A phenylalanine lies exposed on a strand of the target, a cold shock domain-containing protein, with other aromatic rings beside it and lysine-bearing loops nearby. A 93-residue minibinder faces this surface with four strands of its own. Every structure and outcome here reflects a computed view of the interface, and none comes from a laboratory measurement.

Target sequence: MPQGKIKKLTDKGFGFIETETGDLFFHLSAIRDGSFEQLYEGQTVEFESGQGPKGPRAEWVKAVD

Starting binder: LEEIRELLKRVFKRYGILDVVVDKADNWVYIGMEAKSLRAAERTERRIREIFRNAGYGDKVFVTIFRDKGKPHLLVPVNASSEEVFNIIFSAN

In silico complex, binder last:
Amino acid sequence: MPQGKIKKLTDKGFGFIETETGDLFFHLSAIRDGSFEQLYEGQTVEFESGQGPKGPRAEWVKAVD
Amino acid sequence: LEEIRELLKRVFKRYGILDVVVDKADNWVYIGMEAKSLRAAERTERRIREIFRNAGYGDKVFVTIFRDKGKPHLLVPVNASSEEVFNIIFSAN
Repeated sequence: MPQGKIKKLTDKGFGFIETETGDLFFHLSAIRDGSFEQLYEGQTVEFESGQGPKGPRAEWVKAVD
Repeated sequence: LEEIRELLKRVFKRYGILDVVVDKADNWVYIGMEAKSLRAAERTERRIREIFRNAGYGDKVFVTIFRDKGKPHLLVPVNASSEEVFNIIFSAN
């Protein structure tokens, strides 16, 4: 079950998760069981990485705390 | 990245873009824009696609229009380096 820490949140509905292989992009539409406004930098999240037509990104992101 | 953000703000202010953020990861540049209206976002999308298409990067630019807190936004991932993105936008404007 991959976990990472939120490295950066922009005020334009996207952010990045710090993972073992680097920073992973996510869009607010990938958030499960919450909203983008509820996230904070440094927060531990579960995620699934993937490769979509628009590049690498988290397929879903879920807060664990 | 700041120079891209400033260039985009200057170029798209008259399109009704209110604010811009730019970031990157790997060989992708991620542009976020807040637009004053859906029409502004749609005009901006068309111009962005035209700029990158004319530079030969039509298959490297993606645009999603969405709403966040009731306001229209654009998410524009670009599969290119930050230097390439800057040069493409600068050359067209």

Each variant is built on the baseline, the best design so far, and compared with it. Mutations are always in the binder.

Binder D19, on the first strand, forms a salt bridge with target K12 and lies near the like-charged D11. Binder Y30, on the second, rests against target F14, F16 and F25. What does D19->S + Y30->F mean for binding?

Result: Greatly reduced binding is predicted, with no reliable placement of the binder. Serine gives up a charge and phenylalanine a hydroxyl, and either loss, or both, could be responsible.

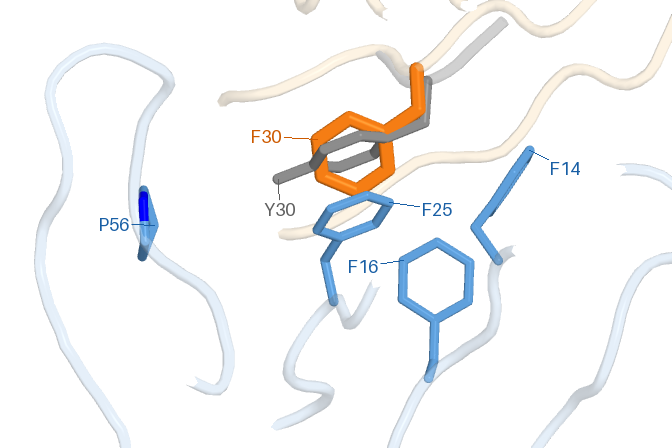
Y30->F is shown with the old side chain in gray, the new one in orange, and target F14, F16, F25 and P56 in blue. Only one of the repeated predictions is pictured each time, with dashes for its possible hydrogen bonds; the text goes by what most predictions agree on, which may be fewer bonds.

Binder E34, on the second strand, lies against target K12. If we swap in E34->A, does the binder hold on any differently?

Result: Yes, it is predicted to lose much of its hold, and its position becomes uncertain. Alanine is short and neutral, so it probably leaves the lysine without a useful acidic neighbour.

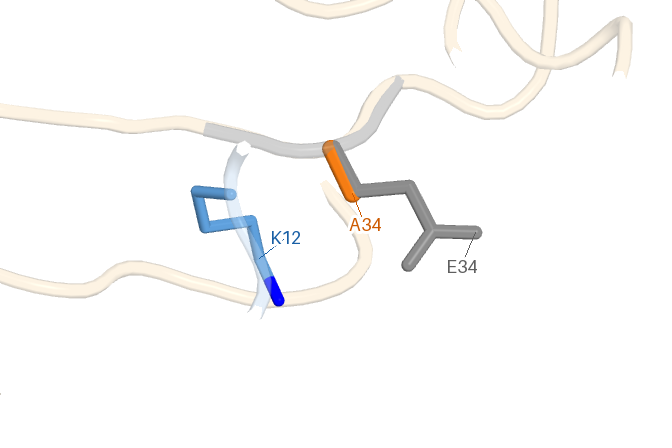
E34->A appears beside target K12.

On the third strand, binder F66 touches target H27 and L28. After F66->L, does the binder bind more or less avidly?

Result: Far less avidly, the prediction suggests, and no dependable complex emerges. Leucine is also hydrophobic, so the size or flat shape of the ring seems to matter.

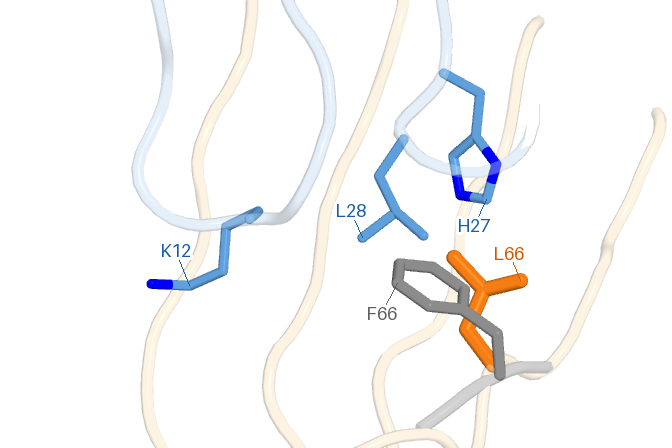
F66->L is seen with target K12, H27 and L28.

Binder D68, on the third strand, touches target L28 and sits near the like-charged E37, while binder D19 pairs with target K12. Is D19->E + D68->V a help, a hindrance, or neither?

Result: A major hindrance to predicted binding, leaving the docking unresolved. The longer acid may fit poorly, or the branched valine may; this pair cannot tell us which.

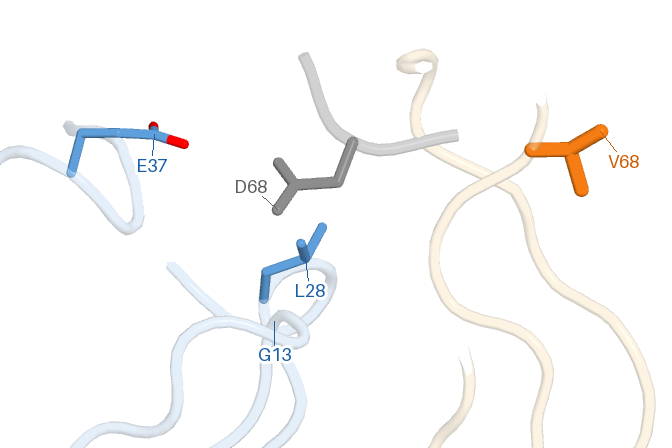
D68->V is drawn with target G13, L28 and E37.

D68->L changes only the aspartate next to target L28 and E37. Is it an improvement or a regression?

Result: A large regression in modelled binding, with no trustworthy arrangement to inspect. Replacing a repelling charge with a hydrophobic side chain is apparently not sufficient here.

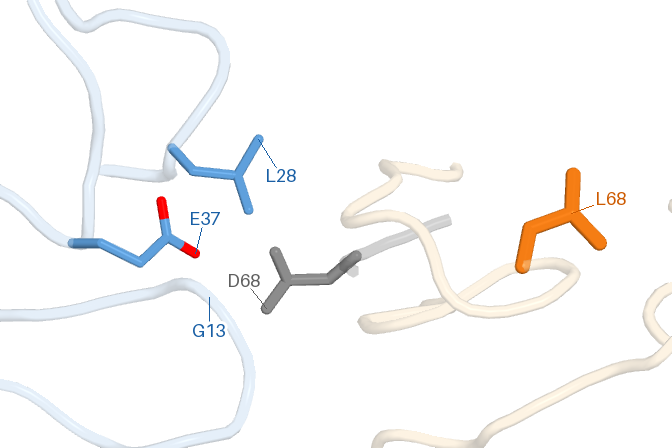
D68->L is shown near target G13, L28 and E37.

Binder G32, on the second strand, only grazes target K12 and F14, and binder T64, on the third, hydrogen-bonds to target K54. Is G32->W + T64->H tolerated without loss of affinity?

Result: No, predicted affinity falls sharply, and the binder finds no clear seat. Tryptophan may crowd a spot that had no side chain, or histidine may disrupt the hydrogen bond.

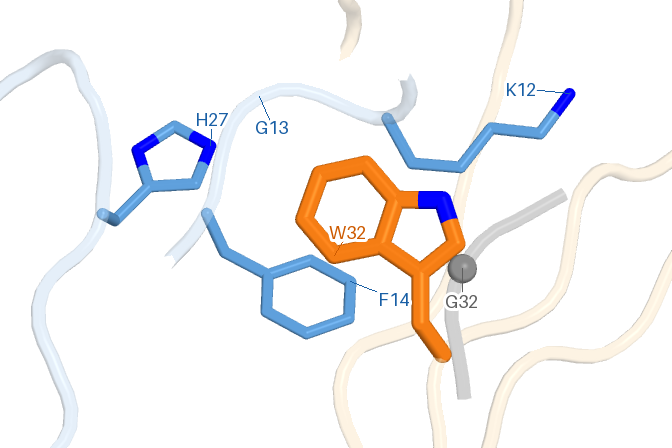
G32->W appears among target K12, G13, F14 and H27.

Binder R5, in the first helix, has no lasting contact with the target. Binder D23, on the first strand, forms a salt bridge with target K8 and touches F16. What is the binding consequence of R5->K + D23->E?

Result: Enhanced binding is predicted, and both mutations enter the baseline. E23 keeps the old contacts and also reaches target T10 and F14, although binder K69 loses its salt bridge with target E37. Glutamate's extra reach is a plausible reason, but neither mutation is tested alone.

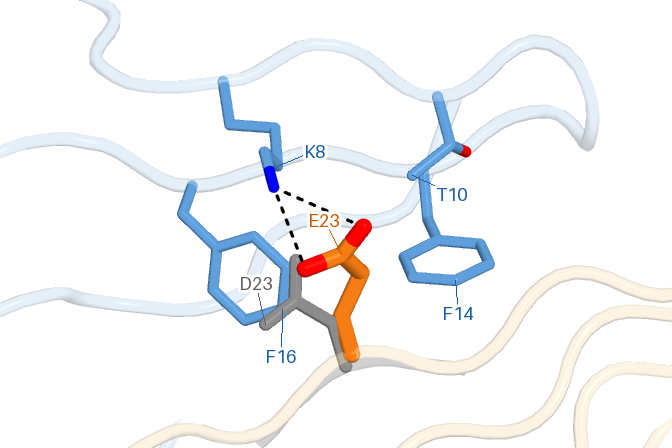
D23->E is seen with target K8, T10, F14 and F16.

Consider binder D68 again, beside target L28 and the acidic E37. With D68->F, does the binder hold the target any differently?

Result: Yes, it is predicted to hold on far better, and F68 joins the baseline. The ring keeps the contact with target L28 and adds K12, G13 and F36. Since leucine also removes the charge yet fares badly, the gain probably depends on a broad aromatic ring spanning the target's loop and helical residues.

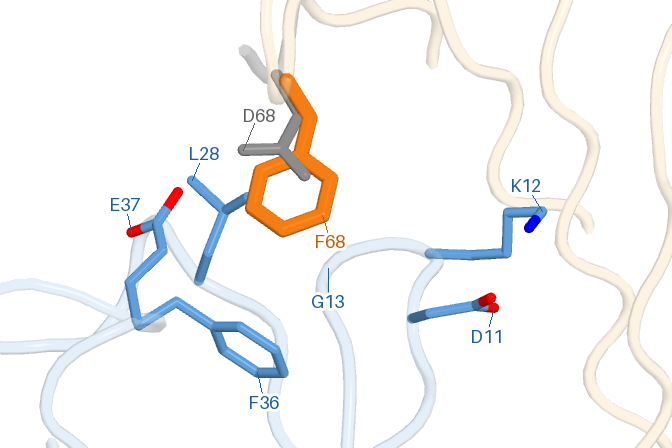
D68->F is drawn with target D11, K12, G13, L28, F36 and E37.

Binder Y30 meets the target's cluster of F14, F16 and F25. After Y30->M, is binding more or less avid?

Result: Much less avid, as modelled. Methionine still touches target F14 and F25 but misses F16. A thin, flexible chain likely covers these rings less well than tyrosine does.

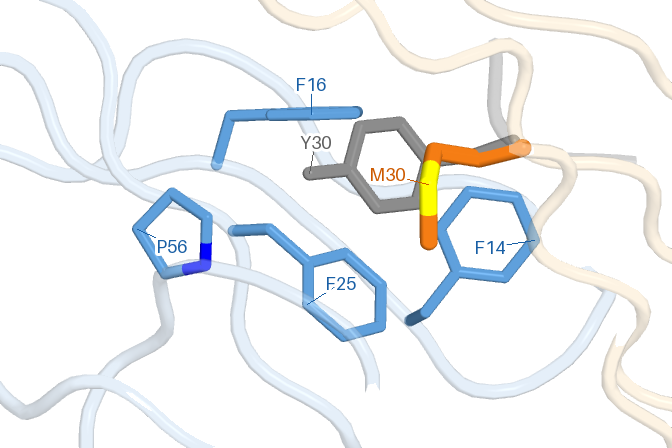
Y30->M is shown with target F14, F16, F25 and P56.

Binder W28, on the second strand, lies along the target's K54, G55 and P56. What is your verdict on W28->R: help, hindrance, or neither?

Result: A hindrance to predicted binding. Arginine hydrogen-bonds to the backbone of target K54 and still touches P56, and binder E23 picks up contact with target T10, but the packing against K54 and G55 is gone. The new bond apparently cannot replace tryptophan's wide face.

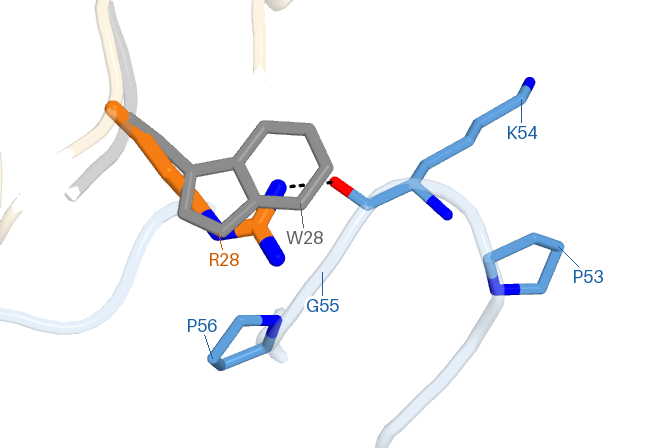
W28->R appears with target P53, K54, G55 and P56.

Binder M33, on the second strand, just brushes target K12. Does M33->L improve on the baseline or fall behind it?

Result: Neither; computed binding is about on par, and the baseline keeps M33. Leucine makes no persistent target contact, while binder E34 gains a salt bridge with target K12. This side chain seems peripheral to the interface.

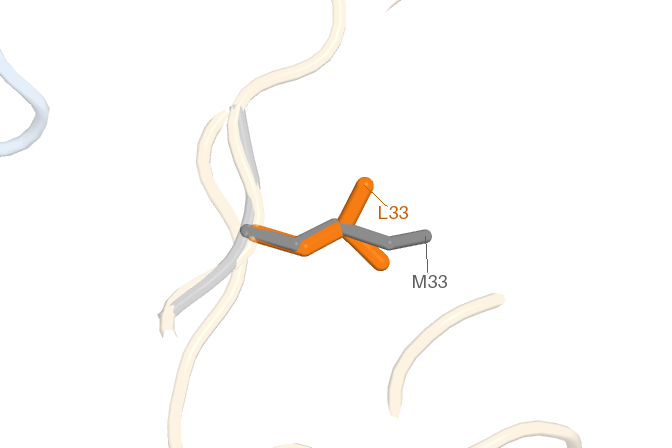
M33->L is shown in close-up.

Y30->R replaces the binder tyrosine that rests on target F14, F16 and F25. Is it tolerated without loss of affinity?

Result: No, much of the predicted affinity is lost. Arginine touches none of the three rings and ends up near target K54, another positive charge. Lost aromatic packing and repulsion probably both contribute.

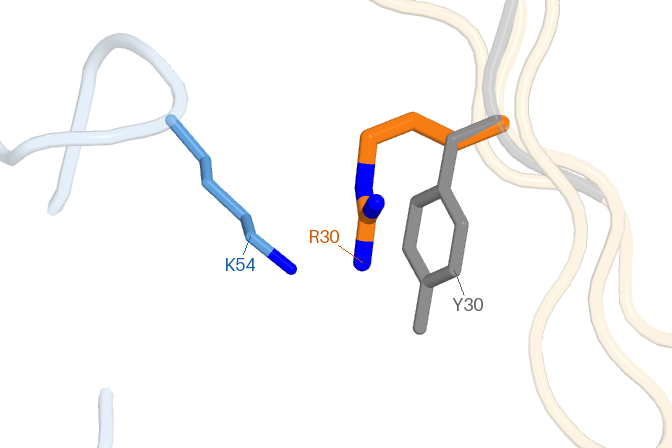
Y30->R is drawn with target K54.

Binder F68 contacts target K12, G13, L28 and F36. How would you sum up the effect of F68->K on binding?

Result: Strongly reduced binding is predicted. Lysine forms no stable contact with the target, which suggests that a flexible, charged chain cannot fill the ring's place.

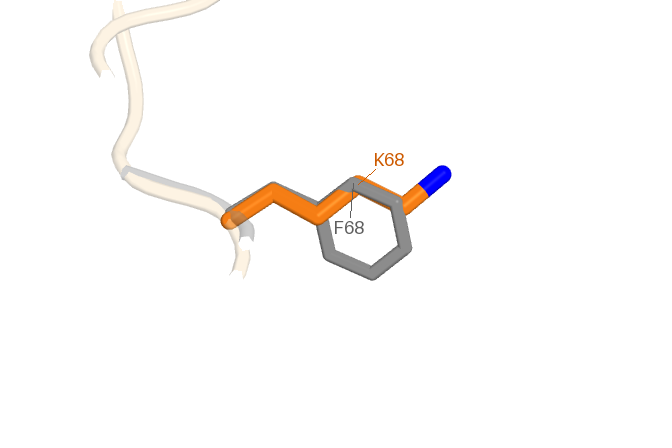
F68->K is shown in close-up.

Binder V63 lies on the third strand and has no regular contact with the target. If we swap in V63->F, does the binder's hold change?

Result: Yes, it holds better in the prediction, and F63 is carried into the baseline. Its backbone hydrogen-bonds to target K54; elsewhere, binder E23 gains contact with target T10, and binder F62 leaves target P53. A backbone bond needs no ring, so the contacts do not fully explain the gain, though the larger side chain may adjust how the strand sits.

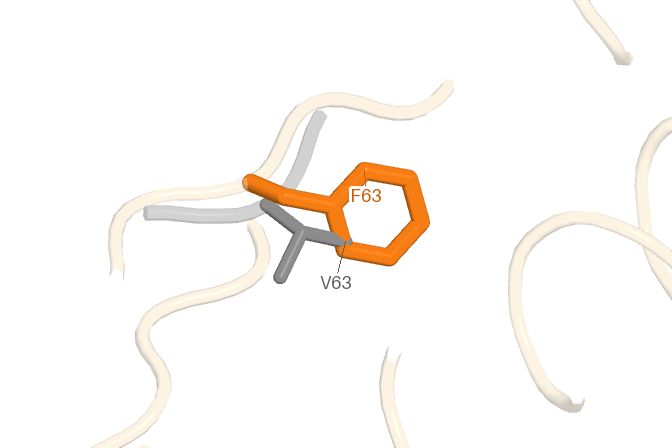
V63->F is shown in close-up.

Binder A25, on the first strand, touches target F16, and binder F68 now meets target D11, K12, G13, L28 and F36. After A25->D + F68->T, does the binder bind more or less avidly?

Result: Far less avidly by prediction, with no well-defined binding geometry. A charge beside a phenylalanine and the loss of the ring at binder position 68 could each be costly, and their effects cannot be separated.

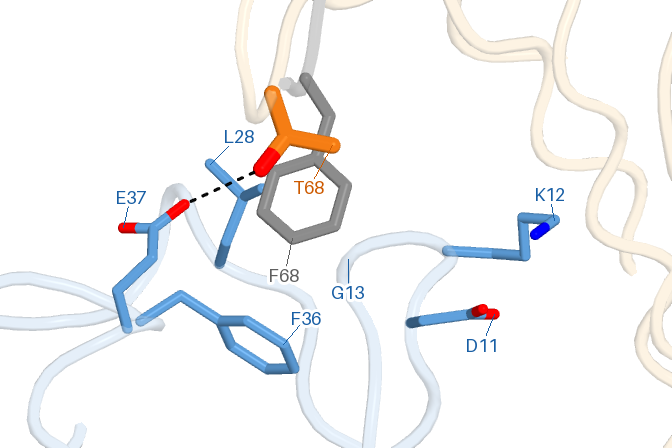
F68->T is seen with target D11, K12, G13, L28, F36 and E37.

On the fourth strand, binder H73 leans against target K12. Would you call H73->K a help, a hindrance, or neither?

Result: A severe hindrance to modelled binding. The new lysine hydrogen-bonds to the backbone of target D11 and still touches K12, bringing two positive charges together. Binder F62 and F66 gain contacts, but binder E23 loses target T10 and F14, and binder L75 loses target H27. Repulsion may be shifting the wider interface.

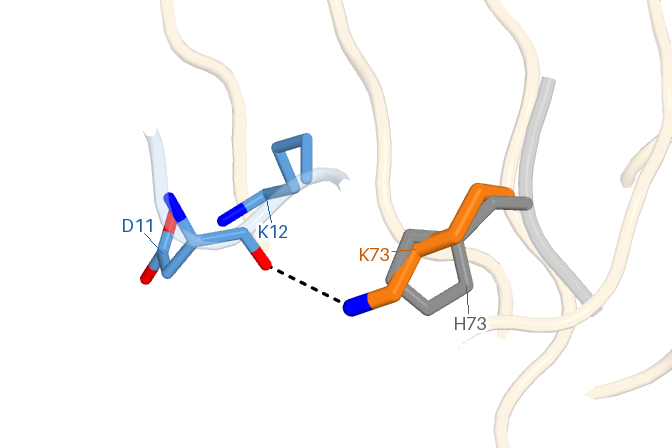
H73->K appears beside target D11 and K12.

Binder V21, on the first strand, sits against target T10, K12 and F14, while binder F66 covers target G13, H27 and L28. Is V21->W + F66->E an improvement or a regression?

Result: A large regression in predicted binding. W21 loses target T10, and E66 retains only target H27. Binder D19 stops packing against target K12, and new contacts elsewhere, including a hydrogen bond from binder D26 to the backbone of target D23, do not compensate. Added bulk at one position, a charge replacing a ring at the other, or both may be to blame.

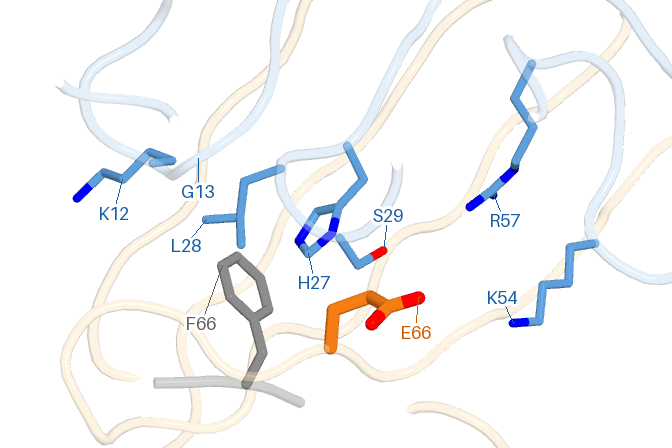
F66->E is drawn with target residues including G13, H27 and L28.

H73->E puts an acid in place of the binder histidine that touches target K12. Is it tolerated without loss of affinity?

Result: No, expected affinity drops steeply, and the binder cannot be placed with confidence. An acid might seem a natural partner for that lysine, but target D11 is next door. With both charges faring badly, a compact, largely neutral histidine may suit this mixed-charge loop better.

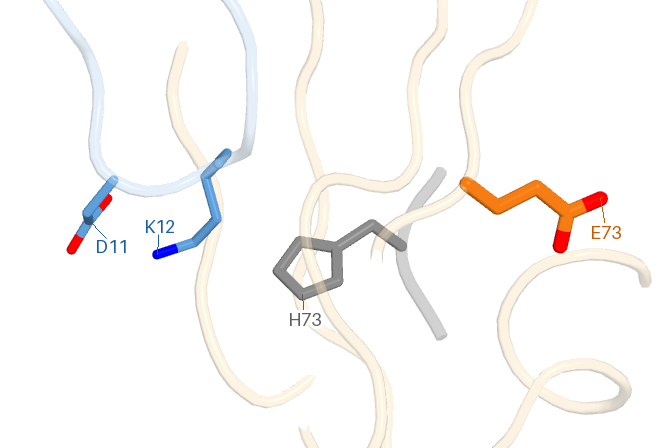
H73->E is shown with target D11 and K12.

The best design overall carries R5->K + D23->E + V63->F + D68->F. It is predicted to bind far better than the starting binder, with a confidently modelled interface.

Final binder: LEEIKELLKRVFKRYGILDVVVEKADNWVYIGMEAKSLRAAERTERRIREIFRNAGYGDKVFFTIFRFKGKPHLLVPVNASSEEVFNIIFSAN

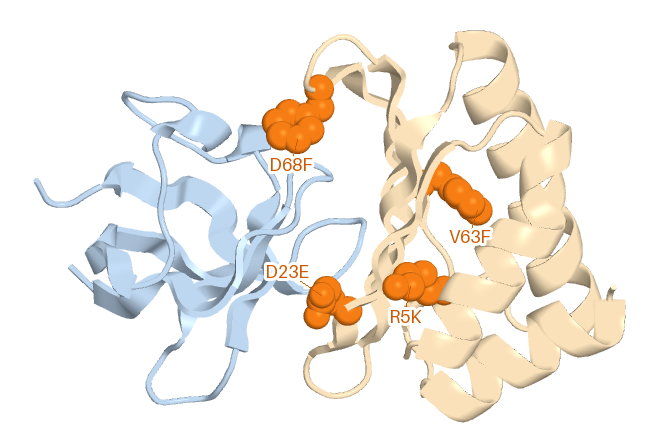
The whole final complex is shown with the target in pale blue, the binder in pale orange, and the side chains that differ from the start as orange spheres.

For this target, the predictions favor a sheet rich in aromatic side chains. Binder Y30 covers target F14, F16 and F25; binder W28 follows target K54 through P56; binder F66 meets target H27 and L28; and binder F68 reaches from the target's K12 loop to L28 and F36. Binder V21, A25 and L75 add smaller nonpolar contacts around the target's rings, though none is tested alone. Phenylalanine is also preferred to valine at binder position 63, perhaps indirectly.

Around that core, the predictions favor polar partners for the target's lysines: binder E23 for K8, binder D19, E34 and H73 for K12, and hydrogen bonds from binder T64 and the F63 backbone for K54. They argue against trimming binder E34 to alanine, placing either charge at 73, or putting positive side chains at 28, 30 or 68. They also discourage aliphatic substitutes at binder positions 30, 66 and 68, where hydrophobic character alone does not appear to do the work of a ring.